The starting design is a 123-residue nanobody modelled against a largely helical surface of its target, a RelE/ParE family toxin from a type II toxin-antitoxin system.

Target sequence: MGYTVNKSLRFECDYGDILAYLVDDLKSPRSALALINEMDRVIDFLETTPFANSVSTKPTLAKNEYREMTVKSYVVVYRVQESIVHLVRMFHQTQRYERFVMEWER

Starting nanobody: QWQLVESGGGLVQAGGSLRLSCTASGFTFSTYHMGWYRQTAGNEREWVAFILANGLLIYADSVKGRFTISRDNAKNTVYLQMNSLKPEDTAVYYCAAGNHKRRINPNGGDGYWGQGTPVTVSS

The predicted pose of the binder on its target:
Amino acid sequence: MGYTVNKSLRFECDYGDILAYLVDDLKSPRSALALINEMDRVIDFLETTPFANSVSTKPTLAKNEYREMTVKSYVVVYRVQESIVHLVRMFHQTQRYERFVMEWER
Amino acid sequence: QWQLVESGGGLVQAGGSLRLSCTASGFTFSTYHMGWYRQTAGNEREWVAFILANGLLIYADSVKGRFTISRDNAKNTVYLQMNSLKPEDTAVYYCAAGNHKRRINPNGGDGYWGQGTPVTVSS
């Protein structure tokens, strides 16, 4: 009873870019550390209850069964296939990320 | 059983350097993020530096430019190179390891913690 969380290469890049922005541009290493701690908590949550969040209300994301999880001011887009939770992308909550969803998995 | 063992602490004069090491066993080192914290008597543990499993580095403002964190996954070891040491760097330095299941908590919670290595910087 449980899921394995898999981080796609693109997710890893998104996450790293956000952390670098917090440290280098905003000069806030404390915020970066807080985001790391919250991300770890969310990953632990997804390993046990990945369906607690409904499918996205955004039409293109819903059509492809993407789910969203808020992590601080960011959104983690994920999808569950069998016993694996795939972390696909990570965006700031104000971005219009759904417009290009079919290109994410290329 | 997991283990984190710090070494390299000691007495050094202001302006000097020390290199701390922390060797891990009993868990998959390459998948854990690693950090250094320090503590003076009567105070909470203060975050010093962090290196994620993917290699991203984060430093506290008080040590930025003077300290360098690095890791060697083949040796299951994280390092803290401390240069230009000041008396205010005097503390017990702790190695910590965490991931999504074993989150680092400075109050001694779920993450893995070493026993600490004392560093004294004399003026």
């Amino acid at each position: 009873m449980g899921y394995t969380v898999n981080k796609s290469l693109r997710f890893e890049c998104d996450y790293g870019d956000i952390l670098a922005y917090l440290v280098d541009d905003l000069k806030s290493p404390r915020s970066a550390l807080a985001l790391i701690n919250e991300m770890d908590r969310v990953i632990d949550f997804l390993e046990t209850t990945p369906f607690a969040n409904s499918v996205s209300t955004k039409p293109t994301l819903a059509k492809n069964e993407y789910r969203e999880m808020t992590v601080k001011s960011y959104v983690v887009v994920y999808r569950v296939q069998e016993s694996i939770v795939h972390l696909v992308r990570m965006f700031h909550q104000t971005q219009r990320y759904e417009r290009f969803v079919m290109e994410w998995e290329r | 059983q997991w283990q984190l063992v710090e070494s390299g602490g000691g007495l050094v004069q202001a302006g000097g350097s020390l290199r701390l090491s922390c060797t891990a066993s009993g868990f998959t080192f390459s998948t854990y993020h690693m950090g250094w914290y320090r503590q003076t008597a009567g105070n909470e543990r203060e975050w010093v530096a962090f290196i994620l499993a993917n290699g991203l580095l984060i430093y506290a403002d008080s040590v930025k430019g003077r300290f360098t964190i690095s890791r060697d996954n083949a040796k299951n070891t994280v390092y803290l190179q401390m240069n230009s040491l000041k008396p205010e760097d005097t503390a017990v330095y702790y190695c910590a390891a965490g991931n999504h299941k074993r989150r680092i908590n400075p109050n001694g919670g779920d993450g893995y913690w070493g026993q600490g290595t004392p560093v004294t910087v004399s003026s």

All structures and binding effects here are computed rather than measured, and may be mistaken. Residues are numbered sequentially along each chain, not by an antibody scheme.

The binder's framework residue Trp47 and CDR2 residues Phe50, Leu52, Leu56 and Ile58 cover a hydrophobic patch formed by target Leu19, Val23, Pro29, Leu33 and Ile36. CDR3 residues His100, Lys101 and Arg103 face an acidic stretch comprising target Asp40, Asp44 and Glu47, and His33 in CDR1 also reaches Asp40. Each variant is made from, and compared with, the best design so far, called the template.

## Variant 1: H100R and N105T

With H100R and N105T, the nanobody is predicted to bind more loosely. Binder His100 lies against target Asp40, Ile43, Asp44 and Glu47, hydrogen bonding to the last, while binder Asn105 makes no steady contact. The variant cannot be placed reliably, so the cause is uncertain, but arginine may fit this site poorly despite its complementary charge.

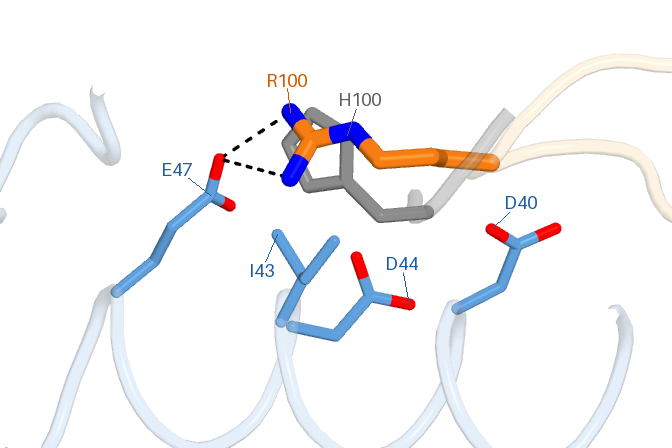
H100R beside target Asp40, Ile43, Asp44 and Glu47, with the old side chain gray, the new one orange and target residues blue. Here and below, any dashes link polar atoms that lie close in one sampled model; a bond that most other predictions lack is treated as absent in the text.

## Variant 2: H33R

The H33R variant is predicted to bind the target better. Where histidine offers a hydrogen bond to target Asp40, arginine forms a salt bridge and also rests against target Ile36. Its charge and reach probably suit this boundary between acidic and hydrophobic surfaces. Nearby, binder Leu56 gains contact with target Ala20, while binder Phe50 loses Ile36. H33R enters the template.

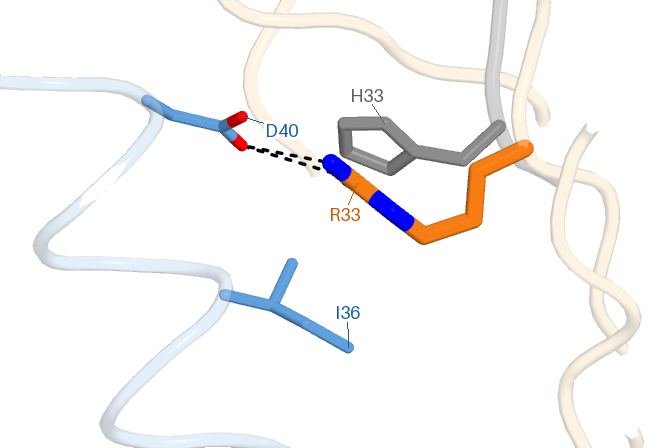
H33R with target Ile36 and Asp40.

## Variant 3: R103H

For the R103H variant, predicted affinity declines sharply. Binder Arg103 packs against target Asp40 and Arg41 and forms a salt bridge with Asp44. Histidine is shorter and mostly uncharged, so it probably cannot keep that bridge, a loss that seems to outweigh any relief of repulsion from Arg41. No dependable structure is available to confirm this.

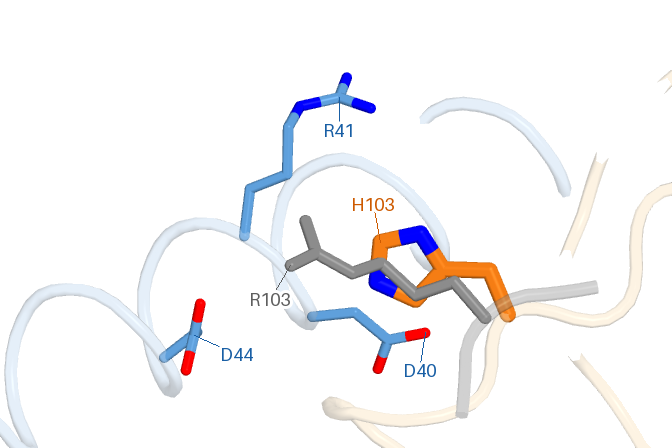
R103H with target Asp40, Arg41 and Asp44.

## Variant 4: A53P and H100Y

The A53P and H100Y pair is predicted to be affinity-enhancing. Binder position 53, in CDR2, has no lasting target contact before or after. Tyr100 keeps histidine's contacts, including the hydrogen bond to target Glu47. Its larger ring may cover the site better, or proline may stiffen CDR2, but the contacts do not settle which. Both mutations are carried forward.

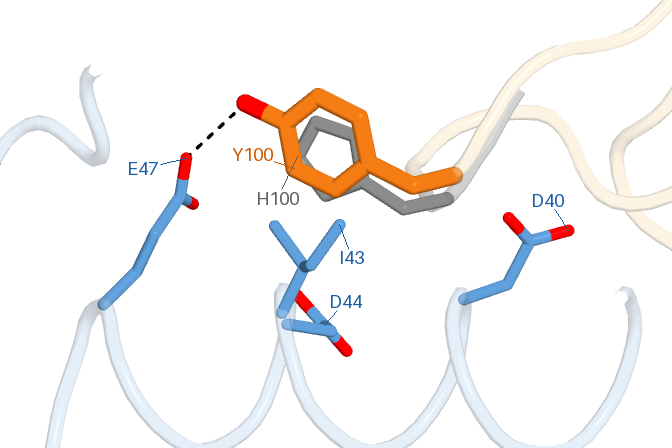
H100Y with target Asp40, Ile43, Asp44 and Glu47.

## Variant 5: R33K and Y100H

With R33K and Y100H, the binder is expected to hold the target more loosely. Lys33 preserves the packing against target Ile36 and the salt bridge to Asp40. His100 retains the hydrogen bond to target Glu47 but loses contact with Asp44. This fits a preference for tyrosine over histidine, although the lysine may share responsibility.

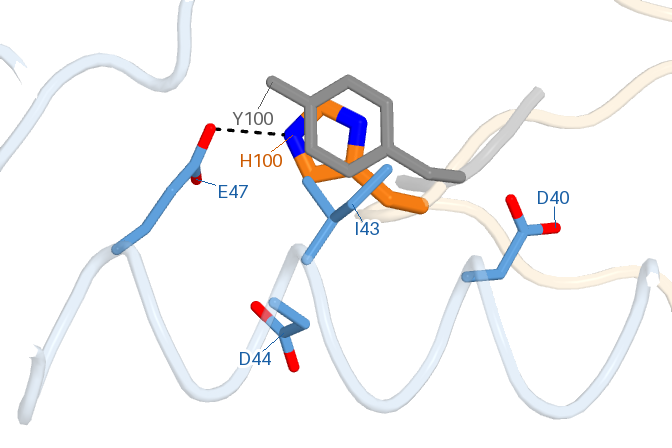
Y100H with target Asp40, Ile43, Asp44 and Glu47.

## Variant 6: I104L and P106E

The variant carrying I104L and P106E binds better in the prediction. Neither original CDR3 residue engages the target consistently. Now Leu104 grazes target Asn37, and Glu106 forms a salt bridge with target Arg30. The new charge pair is the likelier explanation, though neither mutation is tested alone. Both join the template.

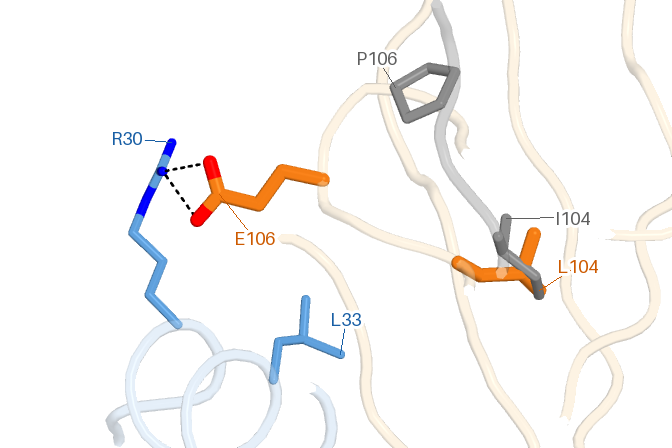
P106E and I104L with target Arg30 and Leu33, the old binder laid onto the new pose.

## Variant 7: Y100P

For Y100P, computed affinity falls steeply. Proline still touches target Asp40 and Ile43 but gives up tyrosine's contacts with Asp44 and Glu47, including the hydrogen bond. Binder Trp47 also loses target Pro29, binder Glu106 trades its Arg30 salt bridge for a hydrogen bond to target Asn37, and binder Arg103 picks up target Arg41. Proline probably both covers too little surface and distorts CDR3.

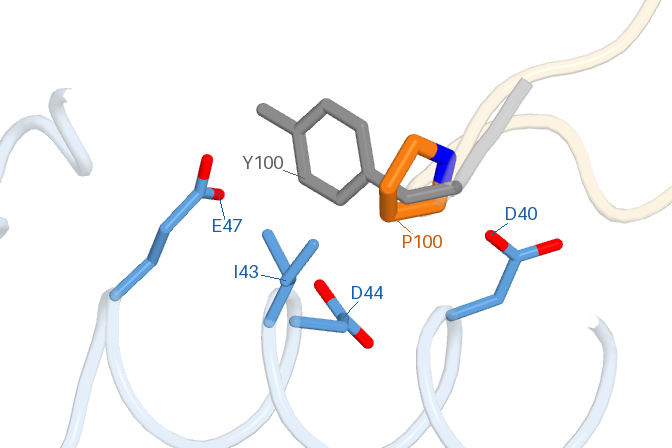
Y100P with target Asp40, Ile43, Asp44 and Glu47.

## Variant 8: R33L and Y100K

Together, R33L and Y100K are predicted to be strongly affinity-reducing. No convincing complex emerges, so the explanation rests on chemistry. Leucine cannot replace the salt bridge from binder Arg33 to target Asp40, and a flexible lysine lacks the flat face that Tyr100 presents to target Ile43 and its acidic neighbours. Either loss could dominate.

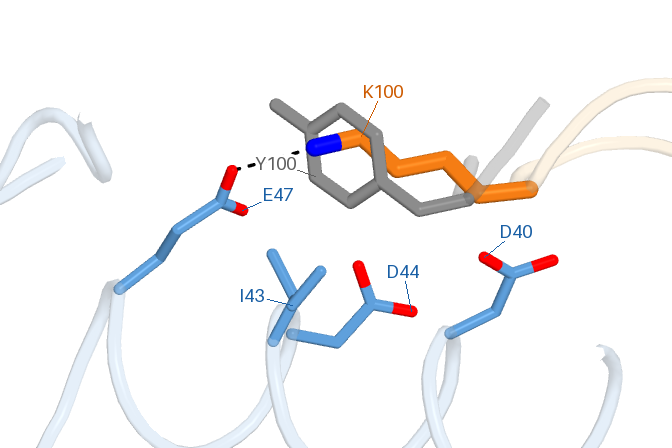
Y100K with target Asp40, Ile43, Asp44 and Glu47.

## Variant 9: L52D and Y100M

With L52D and Y100M, modelled binding is far looser, and the binder's placement is uncertain. In the template, Leu52 rests on target Ile36, so aspartate would bring a charge against a hydrophobic side chain. Methionine, meanwhile, removes the ring at binder position 100 and its hydrogen bond to target Glu47. Both could plausibly contribute.

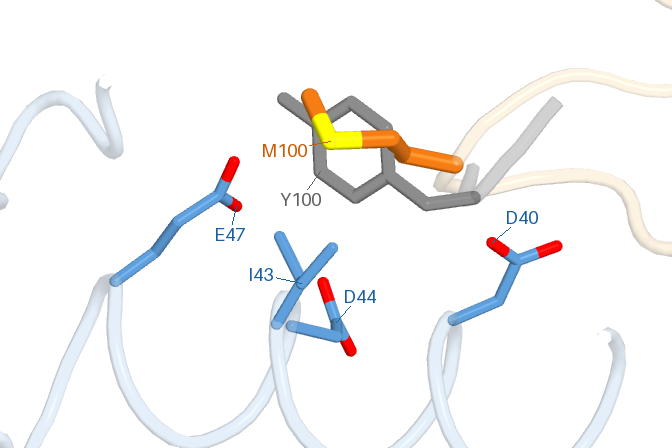
Y100M with target Asp40, Ile43, Asp44 and Glu47.

## Variant 10: N99K and E106Q

The N99K and E106Q variant is predicted to bind much worse. Binder Asn99 only brushes target Asp40, whereas binder Glu106 pairs with target Arg30. Neutral glutamine would forfeit that salt bridge, and a long lysine might disturb the base of CDR3. Without a trustworthy structure, both explanations remain tentative.

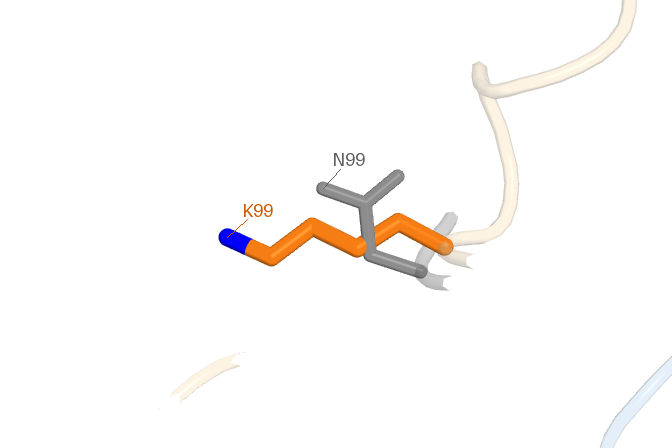
N99K, with the variant laid onto the earlier design's pose and no target residue close enough to be drawn.

## Variant 11: F50Y and Y100F

For F50Y with Y100F, predicted affinity holds steady. Binder Tyr50 sits on target Leu33 as phenylalanine does, and binder Ile58 gains contact with the same leucine. Phe100 keeps tyrosine's packing but loses the hydrogen bond to target Glu47. This suggests that the ring matters more than its hydroxyl, unless F50Y masks a loss. The template is unchanged.

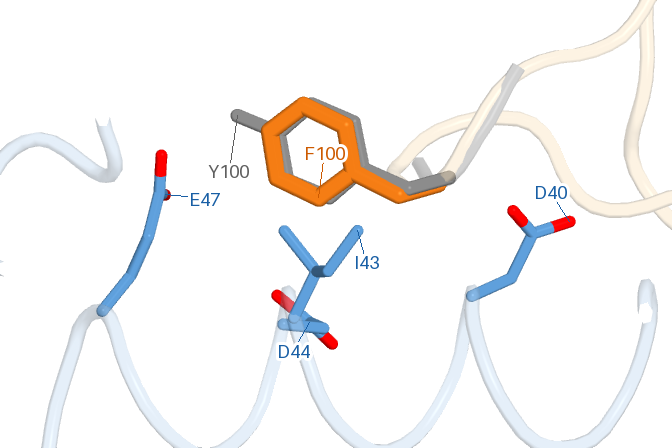
Y100F with target Asp40, Ile43, Asp44 and Glu47.

## Variant 12: R33L and R103D

The prediction classes R33L with R103D as strongly affinity-reducing. In the template, these arginines form salt bridges with target Asp40 and Asp44, respectively. The variant's contacts cannot be assigned reliably, but neither replacement can make such a bridge, and aspartate would probably be repelled by the acidic helix.

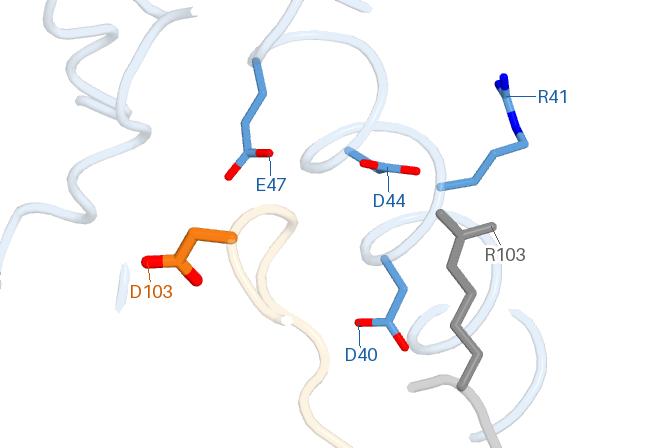
R103D with target Asp40, Arg41, Asp44 and Glu47, the variant laid onto the earlier design's pose.

## Variant 13: F50E and L104S

With F50E and L104S, the nanobody is expected to bind far more loosely, and it finds no well-defined position. Binder Phe50 normally covers target Leu33, a poor partner for charged glutamate. Binder Leu104 only skims target Asn37, which makes F50E the stronger suspect, although serine could also alter CDR3.

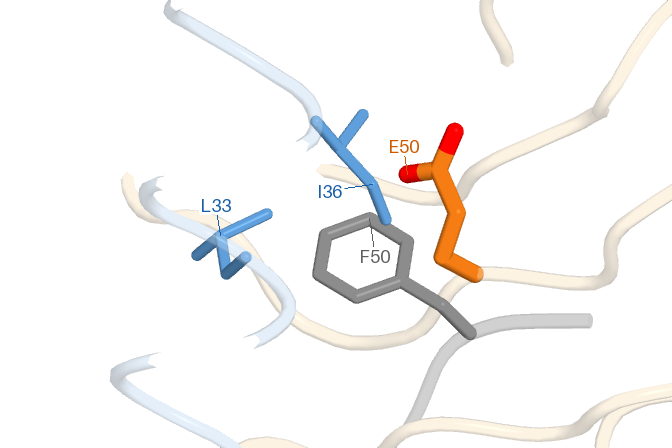
F50E with target Leu33 and Ile36.

## Variant 14: L56V and L104N

The L56V and L104N variant is computed to bind much worse. Binder Leu56 reaches target Leu19 and Ala20, and valine, though also hydrophobic, may be too short to do so. Asparagine puts a polar group at binder position 104, near target Asn37, where leucine may matter more than its light contact suggests. The modelled complex is too uncertain to distinguish these effects.

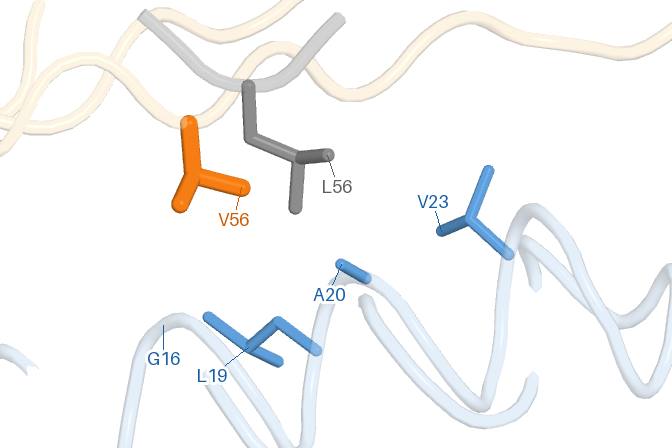
L56V with target Gly16, Leu19, Ala20 and Val23.

## Variant 15: F50P and L57H

For F50P with L57H, predicted affinity drops greatly. Binder Phe50's packing on target Leu33 gives way to glancing contacts with Leu33 and Ile36, and His57 loses leucine's faint contact with target Val23. Binder Leu52 also leaves Ile36, and Leu56 leaves target Leu19 and Ala20 for Gly16. New contacts from binder Arg33 to target Asn37 and binder Ile58 to target Ala32 do not compensate. The pair appears to unsettle CDR2 across the hydrophobic patch.

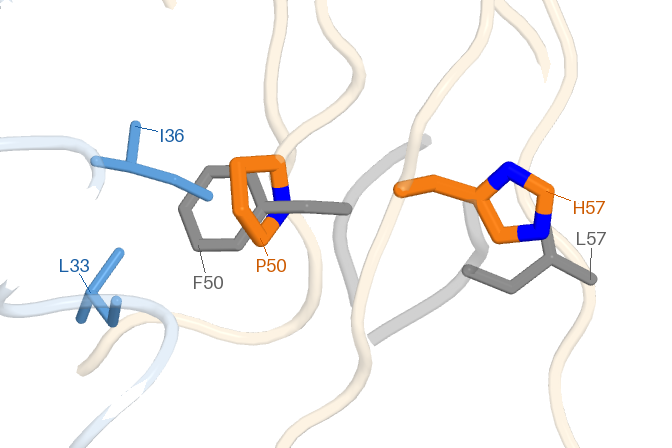
F50P and L57H with target Leu33 and Ile36.

## Variant 16: L52G and N99S

The L52G and N99S pair is predicted to reduce affinity severely, leaving no credible bound arrangement. Glycine removes the binder side chain that meets target Ile36 and may loosen CDR2. Serine shortens a residue with only marginal contact to target Asp40. The result is consistent with a need for hydrophobic bulk at position 52, without isolating it.

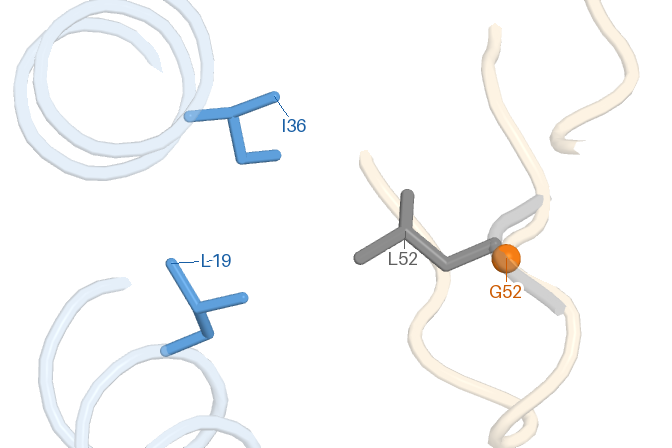
L52G with target Leu19 and Ile36.

## Variant 17: R33F and Y100W

With R33F and Y100W, predicted binding is looser. Binder Phe33 lies against target Ile36, Asn37 and Asp40 but lacks arginine's salt bridge. Trp100 packs against target Asp40 and Arg41, with a backbone hydrogen bond to Asp40, and abandons Ile43, Asp44 and Glu47. The whole binder shifts: its Trp47 loses target Leu33, its Leu56 moves from target Leu19 and Ala20 to Tyr15 and Gly16, and its Leu52 also meets Tyr15. The bulky rings may fit only in this less favorable position.

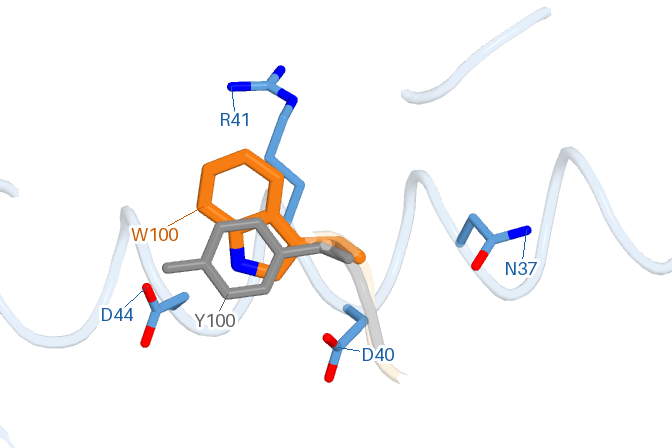
Y100W with target Asn37, Asp40, Arg41 and Asp44, the old binder laid onto the new pose.

## The final design

Variant 6 is the best of the series and is predicted to bind far better than the start. It carries H33R, A53P, H100Y, I104L and P106E, and its interface is modelled with confidence.

Final sequence: QWQLVESGGGLVQAGGSLRLSCTASGFTFSTYRMGWYRQTAGNEREWVAFILPNGLLIYADSVKGRFTISRDNAKNTVYLQMNSLKPEDTAVYYCAAGNYKRRLNENGGDGYWGQGTPVTVSS

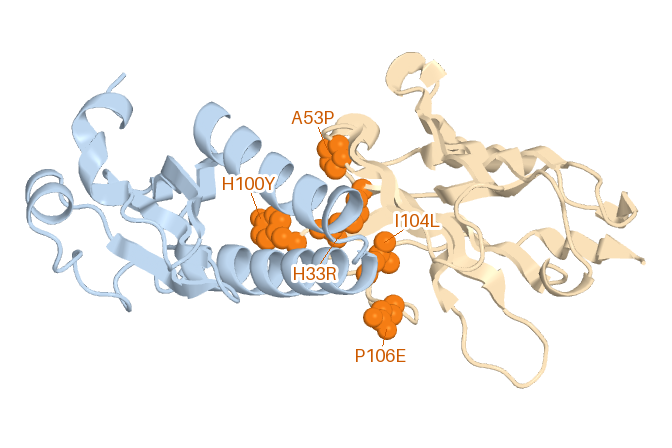
The final complex, with the target pale blue, the binder pale orange and side chains that differ from the start as orange spheres.

The predictions favor positive charges at particular points along the target's acidic helix: binder Arg33 against Asp40, Arg103 against Asp44, and Lys101, which is never varied, against Asp44 and Glu47. Binder position 100 instead suits a ring that spans target Asp40, Ile43, Asp44 and Glu47, either tyrosine or probably phenylalanine. An acidic residue at binder position 106 appears useful opposite target Arg30.

Over the hydrophobic patch, the predictions favor an aromatic residue at binder position 50 and leucines at 52 and 56, supported by the unvaried Trp47 and Ile58. The clearest things to avoid are histidine at 103 and proline at 100, each very costly to predicted affinity on its own. Paired mutations also argue against charged or smaller residues at the CDR2 contacts, hydrophobic replacements for Arg33, polar ones for Leu104, and flexible or oversized side chains at position 100.